User: The target is a bacterial VOC domain-containing protein.

Target sequence: MRMKLRNVLIVVKDIEKSKQFYHDLFGLDMVLDNDGNMILTEGLVLQEEKIWREFLQKEIIPENHSCELYFEERDIEAFVQKLERLYPSVKYVNRLMTHSWGQKVIRFYDLDGNLIEVGTPM

Starting minibinder sequence: GLEDIDRLLGHVQELLARLRSIRDEVDEEEYRSAASALRALIAKIKRVRAENAGDEAKLKKYEIEIRMQNMQLGYRLFAFLEAIKEANQ

Modelled complex:
Amino acid sequence: MRMKLRNVLIVVKDIEKSKQFYHDLFGLDMVLDNDGNMILTEGLVLQEEKIWREFLQKEIIPENHSCELYFEERDIEAFVQKLERLYPSVKYVNRLMTHSWGQKVIRFYDLDGNLIEVGTPM
Amino acid sequence: GLEDIDRLLGHVQELLARLRSIRDEVDEEEYRSAASALRALIAKIKRVRAENAGDEAKLKKYEIEIRMQNMQLGYRLFAFLEAIKEANQ
């Protein structure tokens, strides 16, 4: 029997701002609001940092590069224009680039230092 | 504090209401198990509030435990909602 990956949790300082961020860029919507823990479409979970630190008793380390969220986008140039228009202060890991096999990718952080990659379909 | 506990109670009650609204689209055994767990959590929150009013340290400790339990139940309800969405496509 194959297990399902139900949810992926990322830690954020301000759930409402992050909800807006993921909606604006990726069209994700709130499915369940559990007060300091919010489940979005596709199973992405926004977890308030203060609660999570108390829960785990561990430091939360932004920009640690231990994982990434990957989103697929056919019109990546339009996406980049939207990203720069709506979130001009976003911090990039790499600007839009083209791999030798033709795929275009861009890497940046969300509002809390969680790594995001957006790439054209393969 | 009590304000945080009351807000959390409201969210858990809403979660139970959401589960009840999809009862006919969920396996009955799975529904009963999830609903029982949510009702037990609601009862636990009410007991914690009644027994620990005025004791901020205990309220905080229980709040953390309640949030842990509620997170798991939220994941469970989300799984039901996703299964229903997939069945309707």
């Amino acid at each position: 029997m194959r297990m399902k990956l139900r949810n992926v949790l990322i830690v954020v300082k301000d759930i409402e701002k992050s909800k807006q961020f993921y909606h604006d860029l990726f069209g994700l919507d709130m499915v369940l609001d559990n007060d300091g823990n919010m489940i979005l479409t596709e199973g992405l979970v926004l977890q308030e940092e203060k609660i999570w630190r108390e829960f785990l008793q561990k430091e939360i380390i932004p920009e640690n590069h231990s994982c990434e969220l990957y989103f697929e986008e056919r019109d990546i140039e339009a996406f980049v224009q939207k990203l720069e228009r709506l979130y001009p202060s976003v911090k990039y890991v790499n600007r839009l680039m083209t791999h030798s096999w033709g795929q275009k990718v861009i890497r940046f952080y969300d509002l809390d230092g969680n790594l995001i990659e957006v790439g054209t379909p393969m | 504090g009590l304000e945080d506990i009351d807000r959390l109670l409201g969210h858990v009650q809403e979660l139970l209401a959401r589960l009840r609204s999809i009862r006919d689209e969920v396996d009955e055994e799975e529904y009963r198990s999830a609903a029982s767990a949510l009702r037990a959590l609601i009862a636990k929150i009410k007991r914690v509030r009644a027994e620990n009013a005025g004791d901020e340290a205990k309220l905080k400790k229980y709040e953390i435990e309640i949030r842990m339990q509620n997170m798991q139940l939220g994941y469970r309800l989300f799984a039901f909602l996703e299964a229903i969405k997939e069945a309707n496509q």

Reply: Every structure and binding outcome discussed here is a computational prediction, not a measurement.

User: Binder M71 rests against target W52 and F55, and binder Y75 against target N7, I39 and V45. Predict the consequence of M71→Q + Y75→N for target engagement.

Reply: Probably weaker engagement than the starting design, which remains the running best. Q71 meets target N37 instead, and N75 only grazes N7 and I39. Replacing nonpolar bulk with amides likely costs packing, though the two effects cannot be separated.

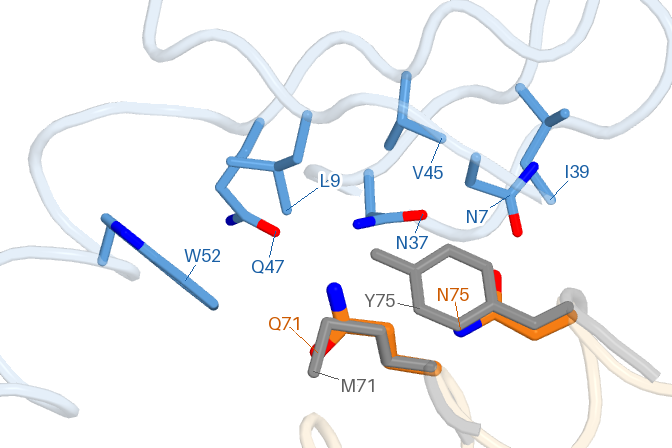
M71→Q + Y75→N near target N7, N37, I39, V45 and W52, with old side chains gray, new ones orange and target residues blue. These views use one predicted model apiece and draw its polar contacts as dashes; the text counts only contacts that most of the models share.

User: Does Y75→F alone, at that patch of target N7, I39 and V45, weaken binding?

Reply: No, predicted binding looks unaffected, and the mutation is not kept. F75 covers the same residues, while binder M71 reaches target N37 and binder E86 forms a salt bridge with target K4. The ring seems to matter more than its hydroxyl.

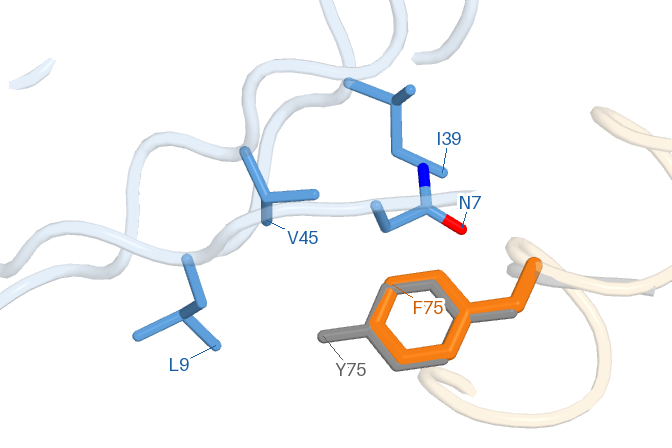
Y75→F beside target N7, L9, I39 and V45.

User: Binder R7 lies against target D35 in a salt bridge. Suppose R7→Y were introduced. What would happen to binding?

Reply: It would probably weaken, so R7 stays. Y7 hardly reaches D35, although binder M71 gains contact with target N37. A neutral ring presumably cannot replace the attraction between opposite charges.

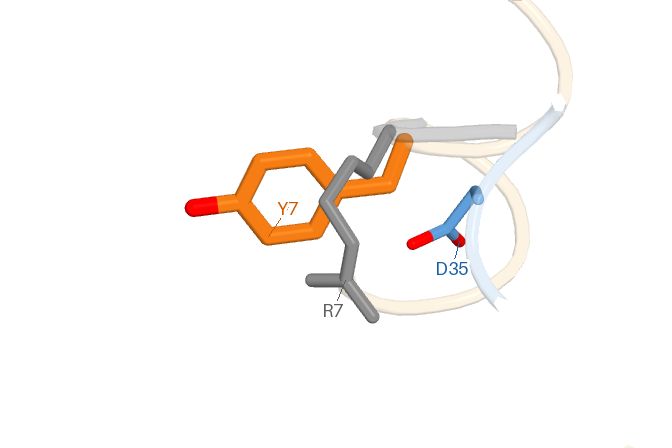
R7→Y beside target D35.

User: Binder G74, in helix 3, only brushes target L32, N34 and I39. Predict the consequence of G74→W for engagement.

Reply: Probably much weaker engagement, and the mutant is dropped. W74 presses against target L32, D33 and N34, and both it and binder N70 hydrogen-bond to N34. However, binder H11 and L15 lose their packing on target D33 and L32, respectively, suggesting that the large ring crowds helix 1 away.

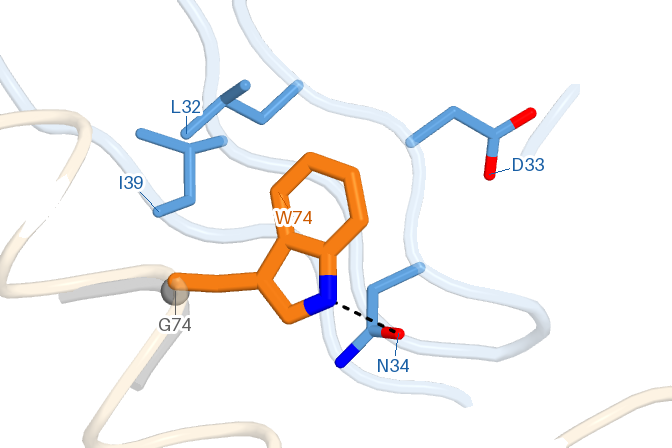
G74→W among target L32, D33, N34 and I39.

User: Binder R18 hydrogen-bonds to the backbone of target V31. Does R18→P weaken binding?

Reply: Yes, it is predicted to, so R18 stays. P18 makes no lasting contact, and binder L15 comes off target L32. Proline cannot donate the hydrogen bond and may also distort helix 1.

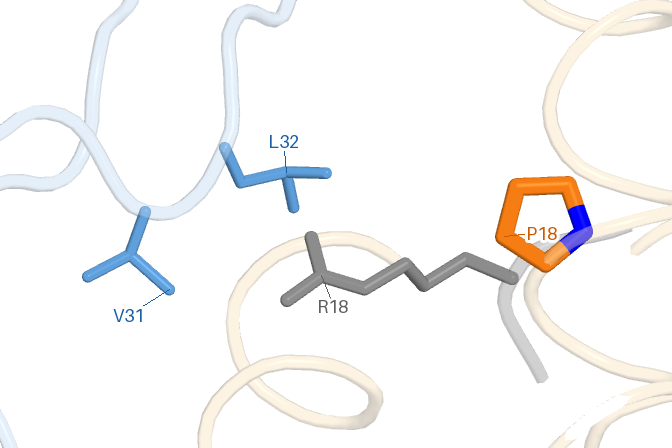
R18→P near target V31 and L32.

User: Binder L15 leans on target L32, while G74 skims target L32, N34 and I39. Suppose L15→N + G74→Y were introduced. What would happen to binding?

Reply: It would probably weaken, and the pair is set aside. Binder N15 and N70 hydrogen-bond to target N34, and Y74 packs and makes backbone hydrogen bonds along target L32, D33, N34, N37 and I39. These contacts do not explain the decline, though an aromatic ring may be too bulky here.

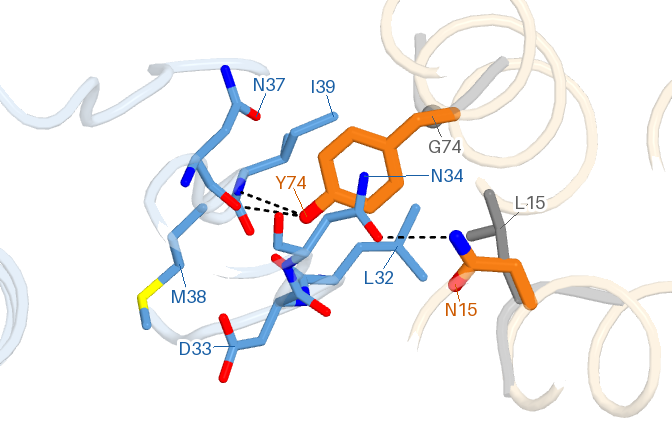
L15→N + G74→Y near target L32, D33, N34, N37 and I39.

User: Binder L81 sits against target L32. Predict the consequence of L81→V for engagement.

Reply: Probably far weaker engagement, so L81 stays. V81 touches target V31 instead. The shorter side chain apparently cannot reach L32, and valine's branching near the backbone also suits a helix less well.

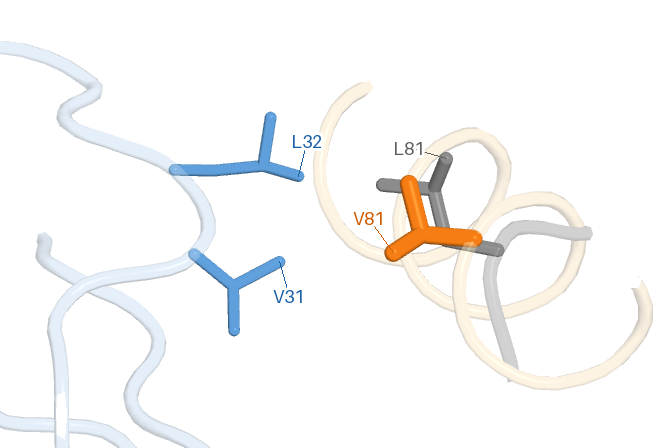
L81→V beside target V31 and L32.

User: Binder L8 only grazes target D35, and L81 covers target L32. Does L8→I + L81→P weaken binding?

Reply: Yes, severely in the prediction, and neither is kept. I8 still grazes D35, but P81 holds no stable contact. Binder L77 loses target L32 and binder A79 loses target R6, despite new hydrogen bonds from binder N70 and Y75 to target N34 and N37. Proline plausibly disrupts helix 3, though I8 may contribute.

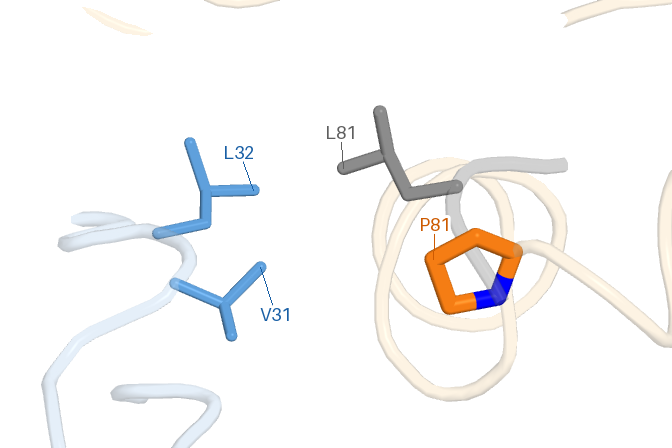
L81→P near target V31 and L32.

User: Suppose G74→S were introduced, where the binder's glycine scarcely meets target L32, N34 and I39. What would happen to binding?

Reply: It would likely improve, making this mutant the running best. S74 hydrogen-bonds to target N34, and binder M68 gains contact with target W52. Serine seems small enough to supply a polar partner without the crowding suspected for tryptophan and tyrosine.

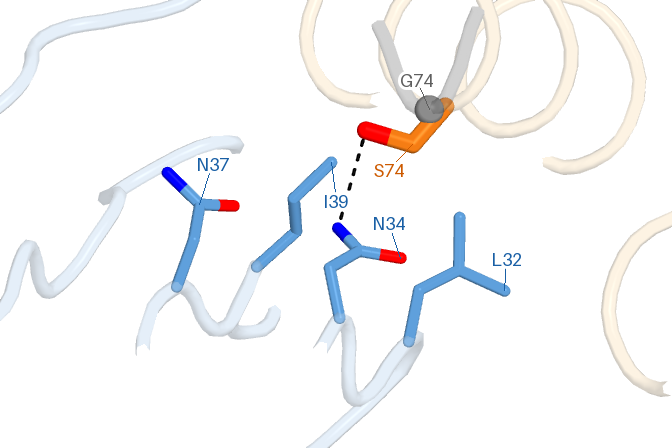
G74→S among target L32, N34, N37 and I39.

User: Binder R67 forms a salt bridge with target D35, hydrogen-bonds to its backbone and lies along target I51. Binder L81 contacts target L32. Predict the consequence of R67→H + L81→F.

Reply: Probably much weaker engagement than the running best, so both are discarded. H67 keeps the backbone bond, touches target G36, N37, Q47 and I51, and hydrogen-bonds to Q47, but the salt bridge is gone. F81 meets target V31 and L32, while binder L77 loses L32 and binder K60 nears the like-charged target K50. Either lost charge pairing or the bulkier ring could be responsible.

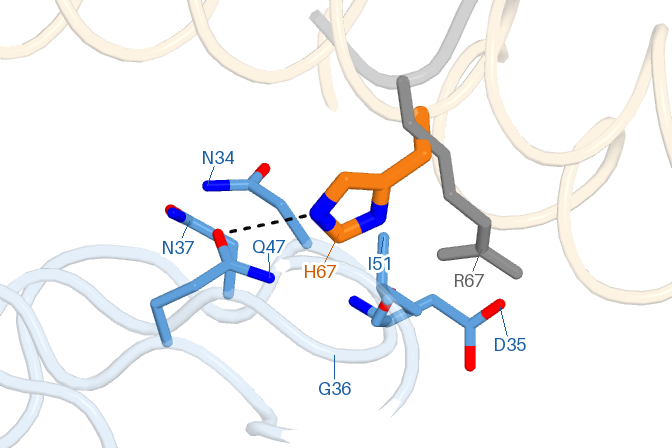
R67→H near target D35, G36, N37, Q47 and I51.

User: Binder H11 touches target D33 and D35 and hydrogen-bonds to the D33 backbone, while binder L15 rests on target L32. Does H11→S + L15→N weaken binding?

Reply: No, it is predicted to strengthen it, and both join S74 in the running best. S11 settles against target N34 and N15 hydrogen-bonds to it, while binder R7 loses packing against target D35. Compact polar side chains seem to suit N34, although neither mutation can be credited alone. The earlier setback involving N15 may therefore reflect its partner, Y74.

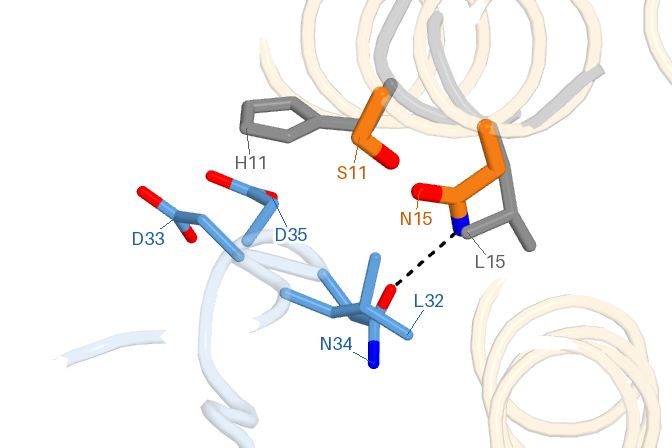
H11→S + L15→N beside target L32, D33, N34 and D35.

User: Binder Y75 covers target N7, I39 and V45, and binder F78 covers target V31, I39 and G43. Suppose Y75→L + F78→S were introduced. What would happen to binding?

Reply: It would probably weaken sharply, so both rings stay. L75 loses V45, S78 retains only I39, and binder M71 leaves target W52, although binder S11 gains a hydrogen bond to the target D33 backbone. The smaller side chains likely leave this largely nonpolar surface poorly covered.

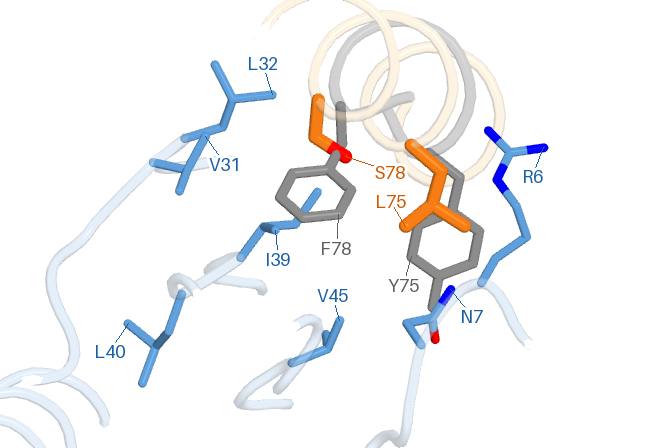
Y75→L + F78→S near target N7, V31, I39 and V45.

User: Binder N15 hydrogen-bonds to target N34, and binder A79 touches target R6. Predict the consequence of N15→K + A79→W for engagement.

Reply: Probably weaker engagement, leaving the running best unchanged. Both contacts persist, W79 hydrogen-bonds to target N7, and binder R7 and S11 add contacts with target D35 and D33. Yet binder I64 loses target F55 and binder L81 loses target L32. The larger residues may shift the binder off that nonpolar packing.

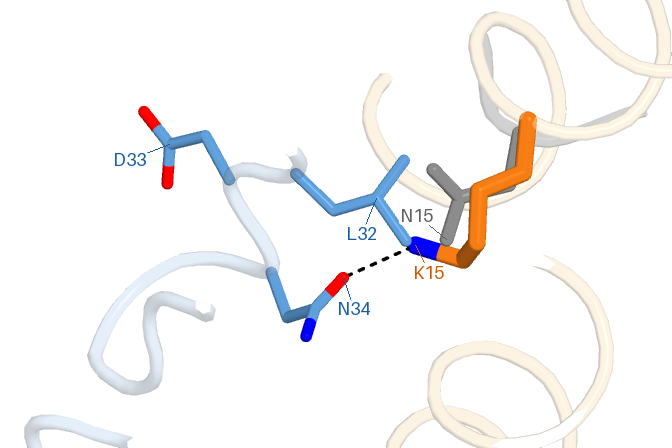
N15→K beside target L32, D33 and N34.

User: Binder R67 holds target D35 by charge and a backbone hydrogen bond, and touches target I51. Does R67→D weaken binding?

Reply: Yes, the predicted loss is large, and R67 stays. D67 only skims the target's N34 to N37 stretch and I51, and binder M71 loses target W52. Aspartate is probably too short, and its charge would tend to repel D35.

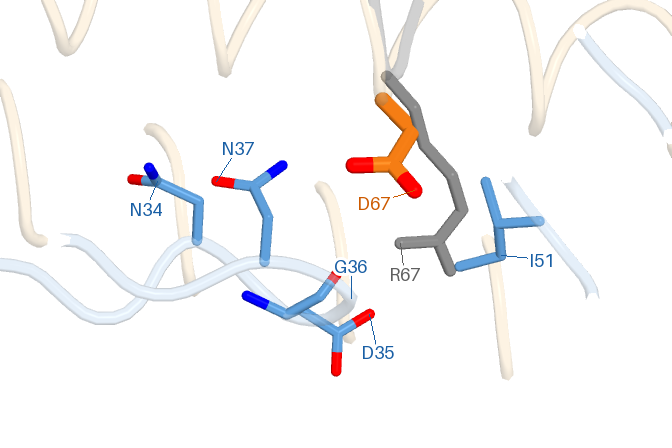
R67→D near target N34, D35, G36, N37 and I51.

User: Binder M68 lies against target W52 and F55, while binder I84 has no persistent target contact. Suppose M68→K + I84→V were introduced. What would happen to binding?

Reply: Probably little change at all, and neither is adopted. K68 keeps F55 but loses W52, V84 stays out of contact, and binder R67 and M71 pick up F55. Those gains and lysine's long hydrocarbon stem may compensate for the methionine.

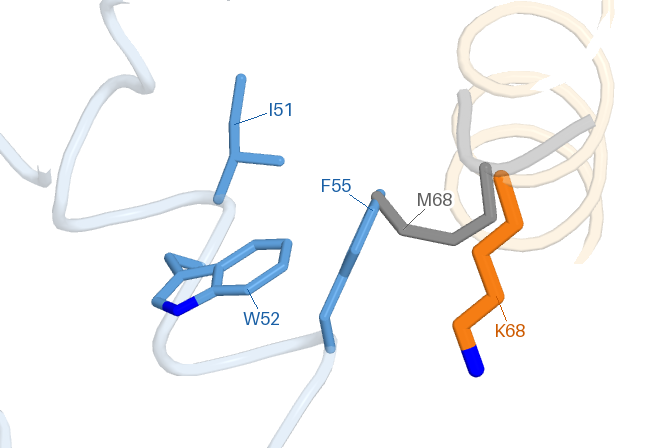
M68→K beside target I51, W52 and F55.

User: Binder N70 makes only glancing contact with target N34. Predict the consequence of N70→Q for engagement.

Reply: Probably no change in engagement, so N70 remains. The longer glutamine rests against N34, but perhaps adds little where binder S11, N15 and S74 already surround that residue.

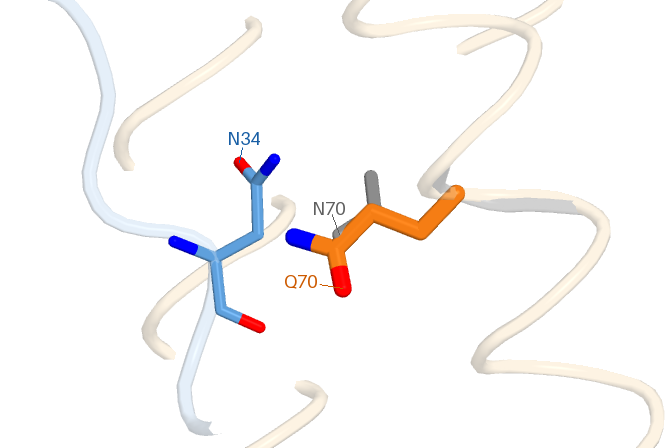
N70→Q beside target N34.

User: Returning to binder R67 and its contacts with target D35 and I51, does R67→N weaken binding?

Reply: Yes, it is expected to weaken it greatly, and the mutant is dropped. N67 keeps the D35 backbone bond but loses the salt bridge and I51, and binder M71 loses target W52. Binder L8 and S11 gain contacts with target D35 and D33, to no evident benefit. Together with histidine and aspartate, this suggests that the position needs arginine's charge, its reach or both.

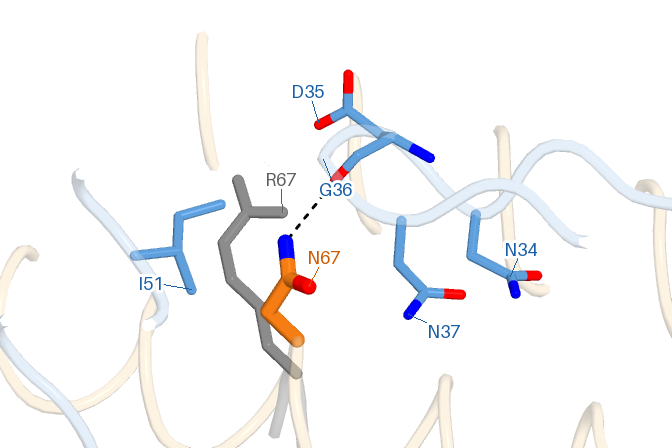
R67→N near target N34, D35, G36, N37 and I51.

User: In the running best, Y75 still sits on target N7, I39 and V45. Suppose Y75→F were introduced here. What would happen to binding?

Reply: Probably little change at all, and tyrosine stays. F75 keeps the same partners, again suggesting that the hydroxyl is dispensable.

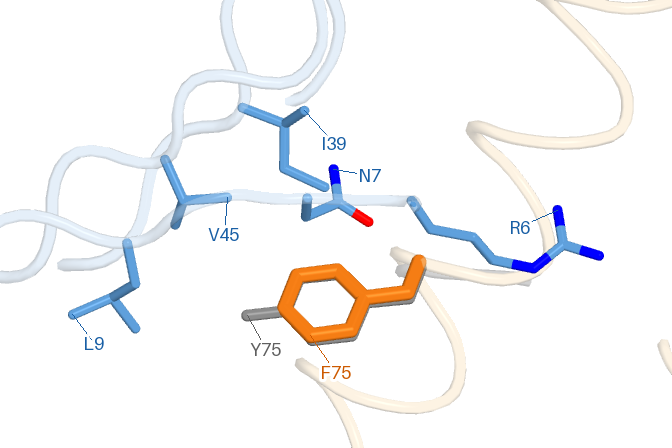
Y75→F among target R6, N7, L9, I39 and V45.

User: Binder I45, in helix 2, makes no sustained contact with the target. Predict the consequence of I45→A for engagement.

Reply: Probably no change in engagement, and it is not carried forward. A45 is likewise out of contact, which presumably explains the indifference.

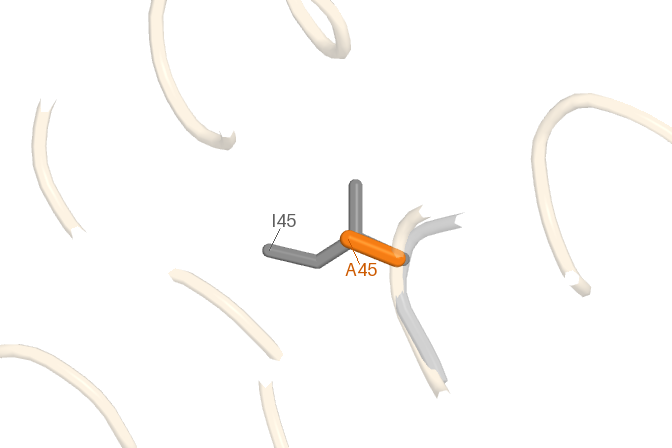
I45→A, with no target residue close enough to be drawn.

User: Which design comes out best overall?

Reply: The one carrying H11→S + L15→N + G74→S. It is predicted to bind far better than the starting design, and its interface is modelled with confidence.

Final sequence: GLEDIDRLLGSVQENLARLRSIRDEVDEEEYRSAASALRALIAKIKRVRAENAGDEAKLKKYEIEIRMQNMQLSYRLFAFLEAIKEANQ

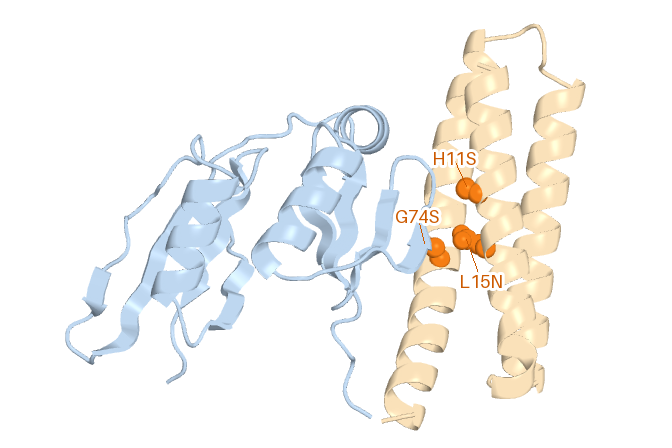
The whole final complex, with the target pale blue, the binder pale orange and the side chains changed from the start as orange spheres.

User: What does this target want from a binder?

Reply: The predictions favor polar partners around the target's N34 and D35 loop, flanked by nonpolar packing from helix 3. Target N34 suits compact polar side chains: serine at binder position 74, and serine with asparagine at 11 and 15, a pair supported only in combination. Target D35 suits long, positive side chains, namely binder R7 and especially R67. Binder R18 bonds to the target V31 backbone, and binder K60 pairs with target E54, although no mutant tests that salt bridge.

On the target's strands, the predictions favor tyrosine or phenylalanine at binder position 75 over I39 and V45, binder F78 over V31 and I39, and leucine at 81 against L32, alongside binder L77. Binder I64, M68 and M71 cover the target's W52 and F55 patch, with lysine apparently tolerated at 68.

They disfavor aromatic bulk at 74, giving up arginine at 7 or 67, valine at 81, shrinking the rings at 75 and 78 together, amides at 71 and 75 together, and proline in the contacting helices. Added contacts appear to be a poor trade when they displace the packing or salt bridges already in place.